Designing an antibody Fv against a bacterial RelE/StbE toxin

The target was a bacterial RelE/StbE replicon stabilization toxin: MTWTVEWDDRARRELRQLDQQVQRDVLKYFSGRIATGKDPRSFGKPLQHELQGLWRYRIGNYRAICHIDNDHLVVLVVAIGHRRQVYQ

The starting Fv, numbered sequentially along each chain, was: VH: EVQLLESGPELVRLGASVKVSCKASGYTFTIDVMYWVKQSHGKSLEWIGYINLANDNISYNQKFKGKATLTVDKSSSTAFMHLNSLTSEDSAVYYCARLVYDHVDDEFEMYWGQGTSVTVSS VL: DIVMTQAAPSVPVTPGESVSISCRSSKSLLDSDGNNALYWFLQRPGQSPQLLIYRASNRGSGVPDRFSGSGSGTAFTLRISKVEAEDVGVYYCMQNLEIPHTFGGGTKLDVK

Co-folded model of the target and the binder:
Amino acid sequence: MTWTVEWDDRARRELRQLDQQVQRDVLKYFSGRIATGKDPRSFGKPLQHELQGLWRYRIGNYRAICHIDNDHLVVLVVAIGHRRQVYQ
Amino acid sequence: EVQLLESGPELVRLGASVKVSCKASGYTFTIDVMYWVKQSHGKSLEWIGYINLANDNISYNQKFKGKATLTVDKSSSTAFMHLNSLTSEDSAVYYCARLVYDHVDDEFEMYWGQGTSVTVSS
Amino acid sequence: DIVMTQAAPSVPVTPGESVSISCRSSKSLLDSDGNNALYWFLQRPGQSPQLLIYRASNRGSGVPDRFSGSGSGTAFTLRISKVEAEDVGVYYCMQNLEIPHTFGGGTKLDVK
């Protein structure tokens, strides 16, 4: 049994706005880790309170938000964006 | 910029129902939670519940279970709150509020509707 | 339910002075990430609430630097330095650690 990665329509649009090498790097981040049988929760950070059930992933200077469907073994990417350098 | 426009004031009879709408426009973030909040005249704020639009989780204040029902129509970007079996204690201003999580910078923003006055009369 | 207490219902202030508004919770608001699940809002007369502070100490976008939040656990303070006439209104704290989310009773800032 392996996890699959799916992208909602908004996250797909956000991904397409990134340069092509970054798009490949983001896709490899998920597929490479999932293909090895890793639980996606082992390399993400759960969000709290009213955001509970969502997970945040760090991909270099990019951040992704995923909904984890454990019953169907699906990682649904709902957002992807670039982290700007700031204090903290 | 995010704007929330609520439906107009309501004057309703005891025992009736009302449905308040909250239409969102403007969009710069991807993770949204829609809150509903009650404020009786001259009093503090009271949380009714929320819908997390990213995963469809709904949570209610137990006090409002059976009184309020929260729904959303994603195609029209409109959230709704239905109040049933109205009593004089339901007379208040009702706000929708959008909590927006900026997952890139791990920051929060919050935008509030203008409020909907509901007055329950005999 | 977590009770949020703002002991002062009103605080008079003269423009240019500093003021602090206190909020206490019946339970620690530290979450598993080490953040305090506490918000501050301002409701100016006739207006909707607006976010001032999230996670006890982080200013919301566009909130002037004269507003600052501090505290941890069960005791929190909103400080307003060099108060301006536009700061008039009611200040509310709120916790989002547990359902139901709960607000304090509010503290009115009476700017003279």
């Amino acid at each position: 049994m392996t996890w699959t990665v799916e992208w909602d329509d908004r996250a797909r649009r956000e991904l397409r706005q990134l340069d092509q090498q970054v798009q490949r790097d983001v896709l490899k981040y998920f597929s490479g880790r999932i293909a090895t049988g890793k639980d996606p929760r082992s390399f993400g950070k759960p969000l709290q309170h009213e955001l509970q059930g969502l997970w945040r992933y760090r991909i270099g200077n990019y951040r992704a938000i995923c909904h984890i469907d454990n019953d169907h073994l699906v990682v649904l990417v709902v957002a992807i964006g670039h982290r700007r350098q700031v204090y903290q | 910029e995010v704007q929330l426009l609520e439906s107009g004031p309501e004057l309703v009879r005891l025992g009736a129902s009302v449905k308040v709408s909250c239409k969102a426009s403007g969009y710069t973030f991807t993770i949204d939670v829609m809150y509903w909040v009650k404020q009786s005249h001259g009093k503090s704020l009271e949380w009714i519940g929320y819908i997390n639009l990213a995963n469809d989780n709904i949570s209610y204040n137990q006090k409002f279970k059976g009184k309020a029902t929260l729904t959303v129509d994603k195609s029209s970007s409109t959230a709704f709150m239905h109040l049933n079996s109205l009593t004089s204690e339901d007379s208040a201003v009702y706000y929708c509020a959008r909590l927006v999580y900026d997952h890139v910078d791990d920051e929060f923003e919050m935008y509030w509707g203008q409020g909907t006055s509901v007055t329950v009369s005999s | 339910d977590i009770v949020m207490t703002q002991a002062a219902p009103s605080v008079p202030v003269t423009p240019g002075e500093s003021v602090s508004i206190s909020c206490r919770s019946s339970k620690s608001l530290l979450d598993s990430d080490g953040n305090n699940a506490l918000y501050w809002f301002l409701q100016r007369p006739g207006q909707s609430p607006q976010l001032l502070i999230y996670r006890a100490s982080n200013r919301g976008s566009g909130v002037p630097d004269r507003f600052s939040g501090s505290g941890s656990g069960t005791a929190f303070t909103l400080r307003i330095s060099k108060v301006e006439a536009e700061d008039v209104g009611v200040y509310y704290c709120m916790q989002n650690l547990e359902i139901p989310h709960t607000f304090g009773g509010g503290t009115k800032l009476d700017v003279k």

All structures and outcomes below came from a structural model, so they are plausible predictions that no experiment has checked.

1. The first mutant combined Y to F at heavy-chain position 50, Y to Q at heavy-chain 101 and D to R at light-chain 33. Y50 had rested against target E50 and Y101 against target L47 and L51, while D33 touched target Q48 and formed a salt bridge with K45. Computed binding fell sharply, and the starting design remained the parent. The model could not place the mutant reliably, so charge repulsion near K45 and lost leucine packing were only possible explanations.

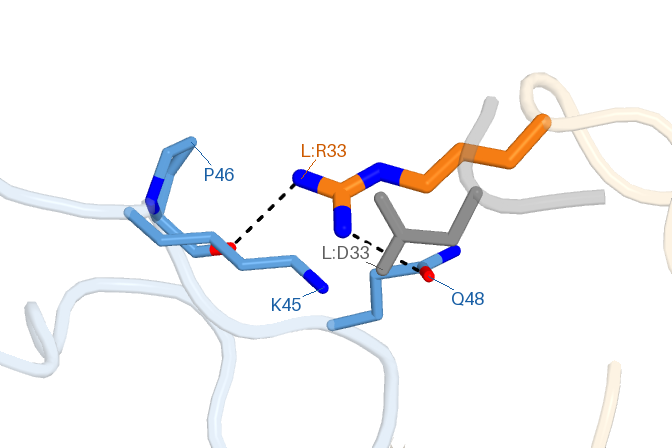
Light-chain D to R at position 33 near target K45, P46 and Q48, with the old side chain gray, the new one orange and target residues blue. Dashes in these pictures mark polar contacts in a single prediction; the text goes by what most predictions agree on, which may be fewer bonds.

2. Two heavy-chain tyrosines were replaced, Y to L at position 35 and Y to D at 101. Y35 had hydrogen-bonded to target E50, and Y101 had covered target L47 and L51. This mutant was far less likely to bind, by the model, and was dropped. No dependable pose emerged, but removing a polar partner of E50 and putting a charge beside leucines could both have been costly.

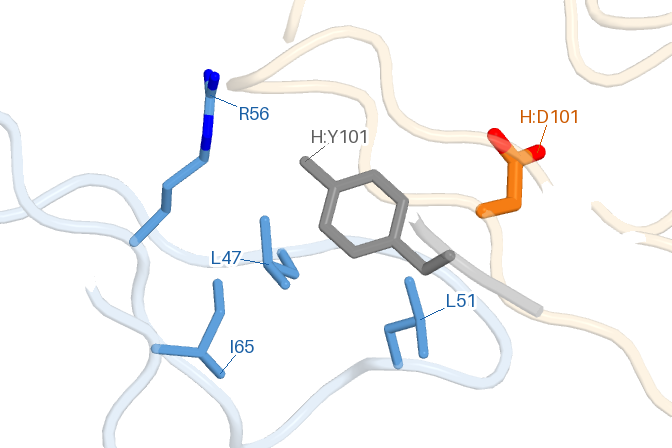
Heavy-chain Y to D at position 101, overlaid on the parent's pose, with target L47, L51, R56 and I65.

3. The heavy chain took Y to K at position 35 and N to I at 55. Y35 had hydrogen-bonded to target E50, while N55 bonded to the backbone of target Q52 and lay against L54 and H67. The modelled interaction got stronger, and this became the parent. K35 formed a salt bridge with E50, which also gained contact with light-chain H101. I55 gave up the hydrogen bond but kept the packing. Charge pairing and a greasier neighbor for L54 were both plausible contributors.

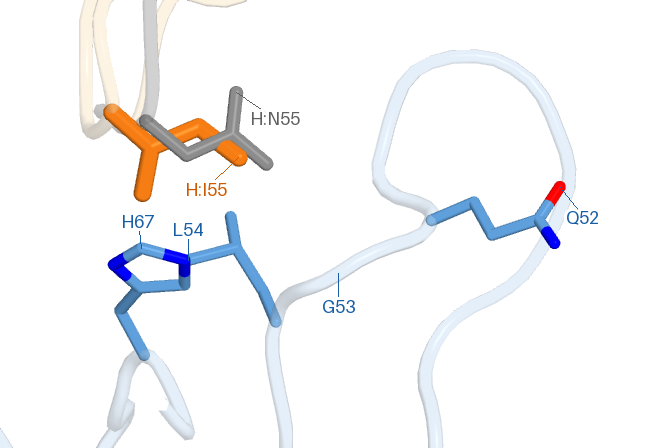
Heavy-chain N to I at position 55, with target Q52, G53, L54 and H67.

4. The heavy-chain edits were F to V at position 29, Y to F at 50 and Y to N at 101. The F29 backbone had bonded to target R10, Y50 had touched target E50, and Y101 had spanned target L47 and L51. The mutant underperformed in silico and was discarded. V29 and F50 preserved their contacts, but N101 no longer reached L47, and heavy-chain K35 lost its packing against E50. Reduced packing probably outweighed new salt bridges to target R56 and R84.

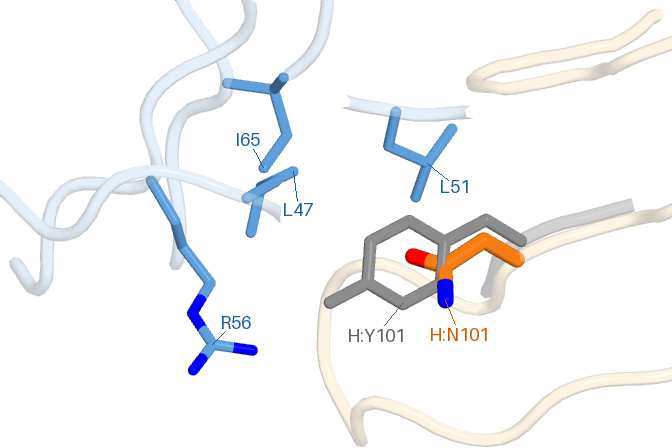
Heavy-chain Y to N at position 101, with target L47, L51, R56 and I65.

5. H to M at heavy-chain position 103 was paired with A to E at light-chain 37. H103, in CDR-H3, had lain against target R63, I65 and A79, its backbone bonded to R56, and A37 had touched target H49. Computed binding was essentially unchanged, so the parent stayed. M103 additionally reached target I80 and G81, and E37 still touched H49. Light-chain N96, however, lost packing against target H49 and E50, so gains and losses may have cancelled.

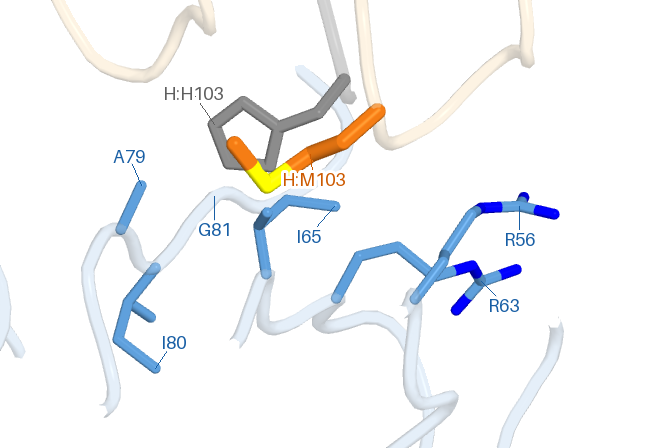
Heavy-chain H to M at position 103, with target R56, R63, I65, A79, I80 and G81.

6. Next came F to N at position 29, T to S at 30 and N to K at 57, all in the heavy chain. F29 and T30, in CDR-H1, had bonded to target R10 through their backbones, while N57 had no lasting contact. The combination was computed to be favorable and became the parent. S30 kept its bond, N29 only grazed target R10 and E14, and K57 brushed target Q52. These contacts did not explain the gain.

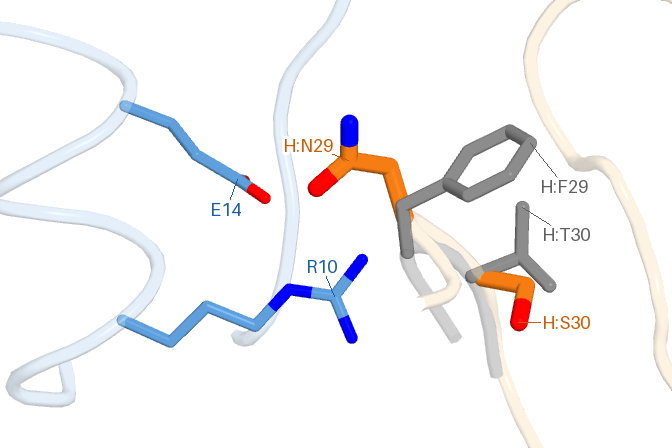
Heavy-chain F to N at position 29 and T to S at 30, with target R10 and E14.

7. A single edit, H to F at heavy-chain position 103, replaced the ring lying against target R63, I65 and A79. Computed binding went up, and the edit was carried forward. F103 kept those contacts and the backbone bond to target R56, and extended to I80 and G81. A larger, nonpolar ring probably suited this largely hydrophobic strand surface. Methionine had reached the same residues without a gain, so either ring shape mattered or the accompanying light-chain edit had masked a benefit.

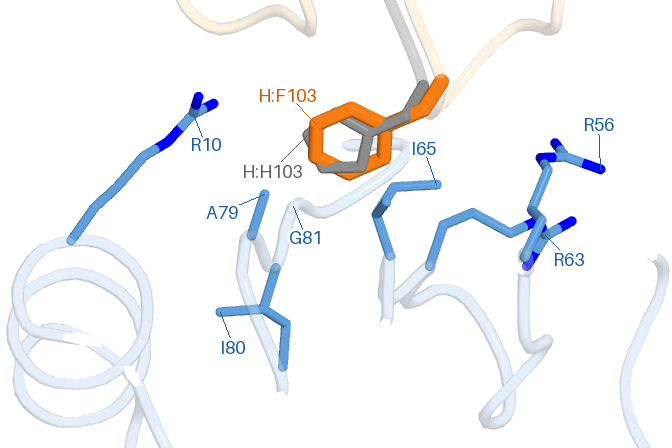
Heavy-chain H to F at position 103, with target R10, R56, R63, I65, A79, I80 and G81.

8. This mutant carried S to Q at heavy-chain position 30, V to Q at heavy-chain 104 and A to N at light-chain 37. The S30 backbone had bonded to target R10, and A37 had touched target H49. V104 had fitted against target G81, H82 and R83, with a backbone bond to R56. The modelled interaction got much weaker, and nothing was kept. N37 gained a hydrogen bond to H49, but Q30 scarcely reached R10, and Q104 held only a backbone bond to R83. Heavy-chain F103 also lost its bond to R56, suggesting that CDR-H3 had shifted.

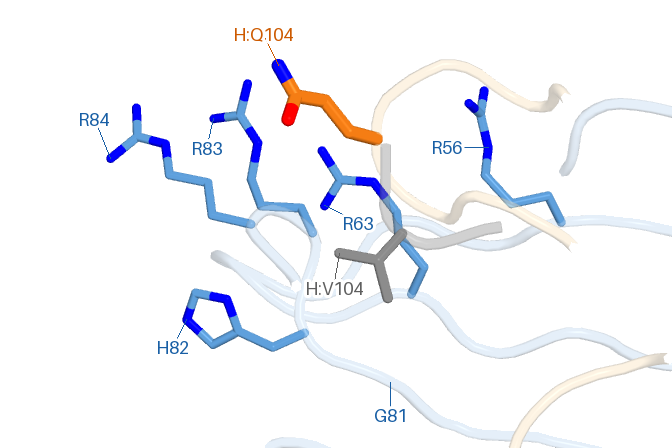
Heavy-chain V to Q at position 104, with target R56, R63, G81, H82, R83 and R84.

9. K to R at heavy-chain position 35 and Y to W at heavy-chain 101 came with L to Y at light-chain 97. K35 had paired with target E50, Y101 had covered target L47 and L51, and L97 had skimmed target H49. By the model, the result was less likely to bind, and the parent stood. R35 kept the salt bridge without the packing, W101 additionally reached target R56 and I65, and Y97 lay against H49 and made a backbone bond to it. The extra contacts left the decline unexplained, though the bulkier residues may have fitted awkwardly.

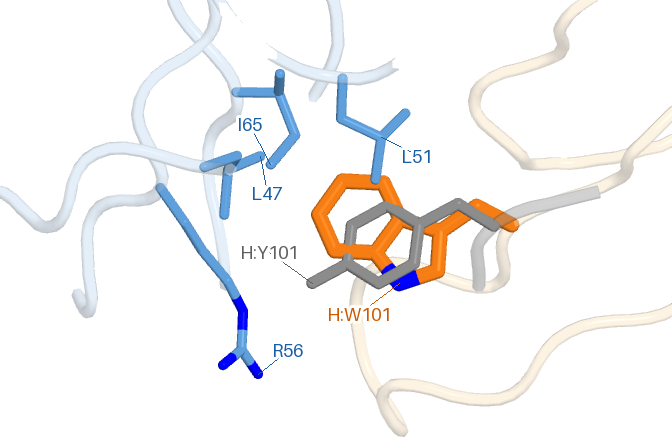
Heavy-chain Y to W at position 101, with target L47, L51, R56 and I65.

10. V to Q at heavy-chain position 104 was then made alone. The valine had nestled against target G81, H82 and R83, its backbone bonded to R56. The edit was computed to be unfavorable and was left behind. Q104 retained only a glancing contact with R83, and heavy-chain K35 lost packing against target E50. A compact nonpolar side chain seemed to seat this loop better than a long polar one, with even the backbone bond depending on that fit.

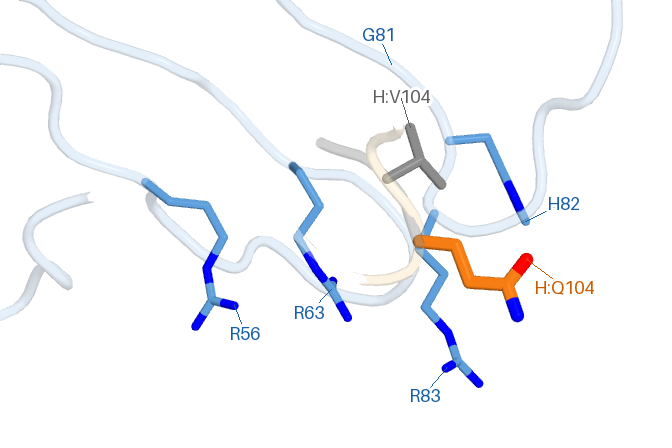
Heavy-chain V to Q at position 104, with target R56, R63, G81, H82 and R83.

11. Y to F at heavy-chain position 101 accompanied D to R at light-chain 31. Y101 had contacted target L47 and L51, and D31 had hydrogen-bonded to target H49. Computed binding went down, leaving the parent in place. F101 kept the leucine contacts and R31 still bonded to H49, but hydrogen bonds from light-chain S32 to target Q48 and from heavy-chain V104 to target R56 disappeared. Arginine may have disturbed CDR-L1, although the missing tyrosine hydroxyl could also have mattered.

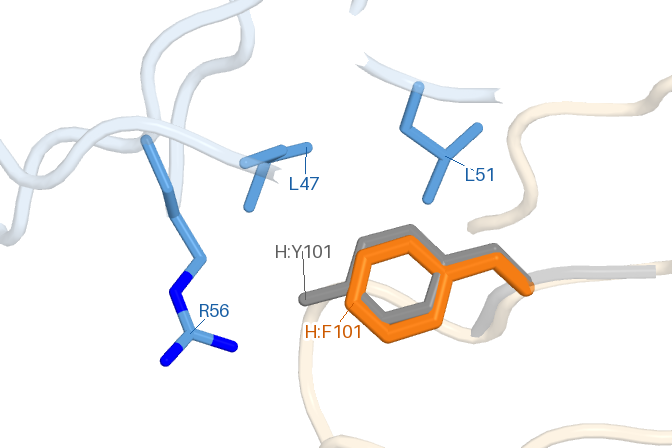
Heavy-chain Y to F at position 101, with target L47, L51 and R56.

12. K to N at heavy-chain position 57 restored the original residue where lysine had brushed target Q52. The mutant performed about like the parent in silico, and K57 was retained. N57 made no persistent contact. The gain in mutant 6 therefore probably came from the edit at heavy-chain 29, at 30, or both.

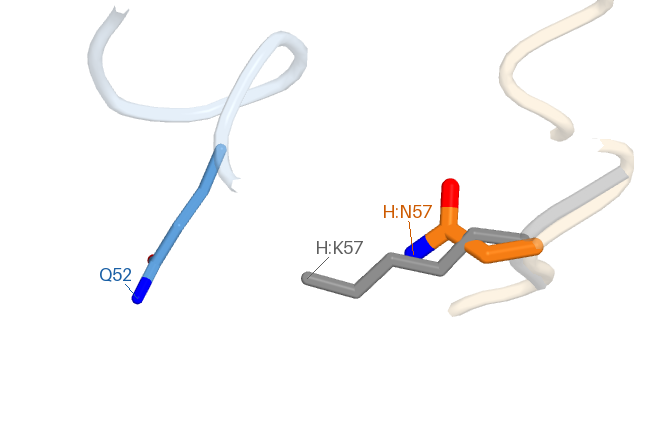
Heavy-chain K to N at position 57, with target Q52.

13. The edits were F to T at heavy-chain position 103, D to W at heavy-chain 105 and D to I at light-chain 31. F103 had covered target R63, I65 and A79 through G81, D105 had formed a salt bridge with target R83, and D31 had bonded to target H49. The set was computed to be strongly unfavorable and was dropped. T103 kept only I65 and the backbone bond to target R56, W105 found no stable partner, and I31 hardly met target Q48 or H49. Simultaneous losses across the interface likely explained the size of the fall.

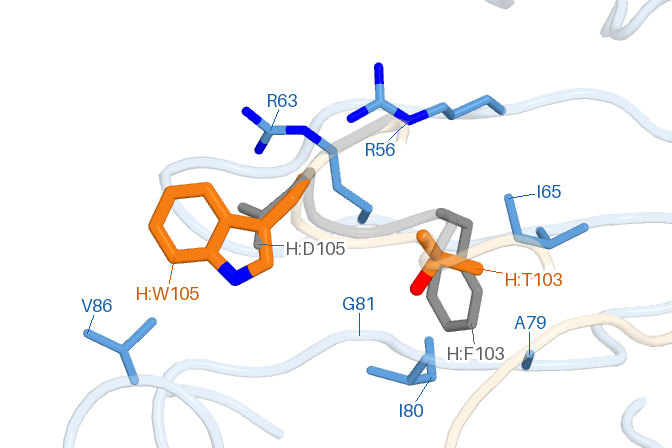
Heavy-chain F to T at position 103 and D to W at 105, with target R56, R63, I65, A79, I80, G81 and V86.

14. Y to F at heavy-chain position 50 and F to L at heavy-chain 103 joined N to S at light-chain 96. Y50 had touched target E50, F103 had covered the strand surface, and N96 had hydrogen-bonded to target H49 and E50. The modelled interaction weakened, so the parent was kept. F50 still met E50, but L103 missed target A79 and G81, S96 lost the hydrogen bonds, and heavy-chain N52 released the E50 backbone. Either shortened side chain could have contributed, and F50 was never tested alone.

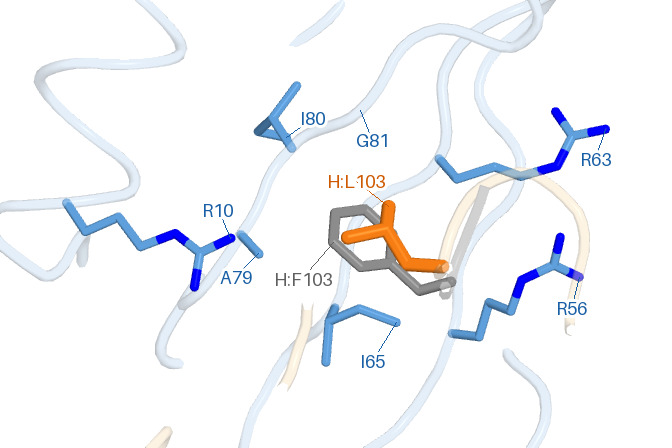
Heavy-chain F to L at position 103, with target R10, R56, R63, I65, A79, I80 and G81.

15. F to T at heavy-chain position 103 recurred, now with D to H at light-chain 33. F103 had spanned target R63, I65 and A79 through G81, and D33 had leaned on target Q48. The pair underperformed in silico and was not adopted. H33 touched target K45 and hydrogen-bonded to Q48 and the P46 backbone, while the packing of T103 shrank to I65. The new polar contacts apparently could not make up for the missing ring.

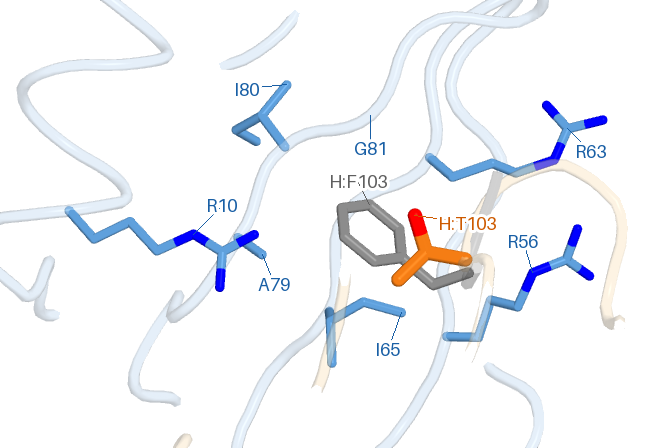
Heavy-chain F to T at position 103, with target R10, R56, R63, I65, A79, I80 and G81.

16. H to F at light-chain position 101 changed a CDR-L3 residue that had rested against target E50. Computed binding held about level, and the histidine stayed. F101 made the same contact, suggesting that this spot accepted either ring and did not need histidine's polarity.

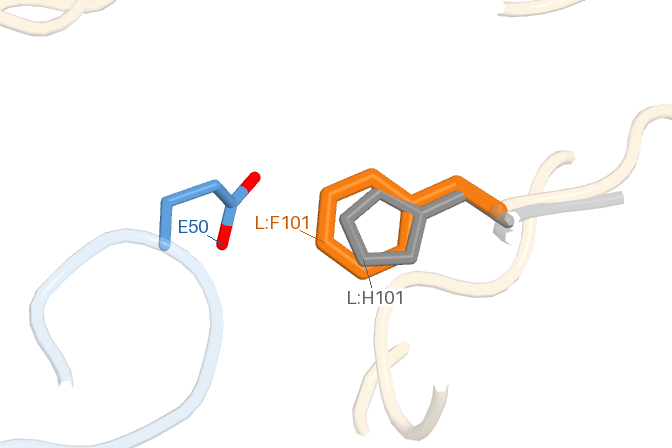
Light-chain H to F at position 101, with target E50.

The best design was mutant 7, which far outperformed the start in silico. Its accumulated edits were all in the heavy chain: F to N at 29, T to S at 30, Y to K at 35, N to I at 55, N to K at 57 and H to F at 103.

Its sequence was: VH: EVQLLESGPELVRLGASVKVSCKASGYTNSIDVMKWVKQSHGKSLEWIGYINLAIDKISYNQKFKGKATLTVDKSSSTAFMHLNSLTSEDSAVYYCARLVYDFVDDEFEMYWGQGTSVTVSS VL: DIVMTQAAPSVPVTPGESVSISCRSSKSLLDSDGNNALYWFLQRPGQSPQLLIYRASNRGSGVPDRFSGSGSGTAFTLRISKVEAEDVGVYYCMQNLEIPHTFGGGTKLDVK

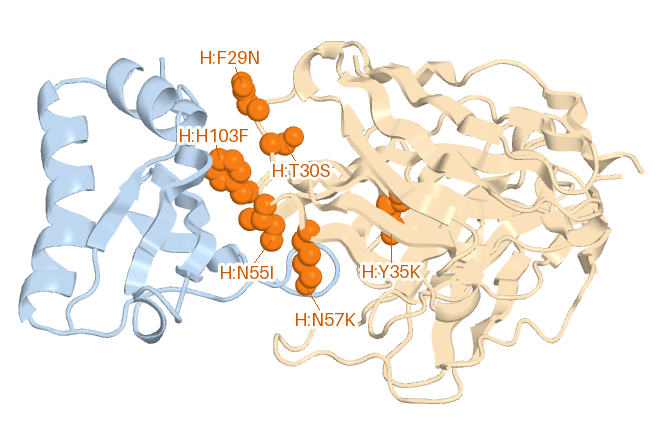
The final complex, with the target pale blue, the binder pale orange and side chains that differ from the start as orange spheres.

Against this target, the predictions favored a hydrophobic CDR-H3 surface. The clearest evidence, from single edits, supported phenylalanine at heavy-chain 103 over target I65 and A79 through G81, and compact valine at heavy-chain 104 against target G81 through R83. Combined edits pointed to tyrosine at heavy-chain 101 over target L47 and L51, lysine at heavy-chain 35 opposite target E50, and isoleucine at heavy-chain 55 beside target L54. They also favored keeping polar light-chain D31, S32 and N96 to hydrogen-bond with the target loop from Q48 to E50. Heavy-chain N29 and S30 belonged to a favorable set for unclear reasons, while heavy-chain 57 and light-chain 101 tolerated the swaps tried.

The model argued against glutamine at heavy-chain 104. With less certainty, since other edits came along, it also disfavored threonine or leucine at heavy-chain 103, every tested replacement of heavy-chain Y101, and arginine in place of light-chain D31 or D33. Extra contacts alone did not reliably raise predicted binding.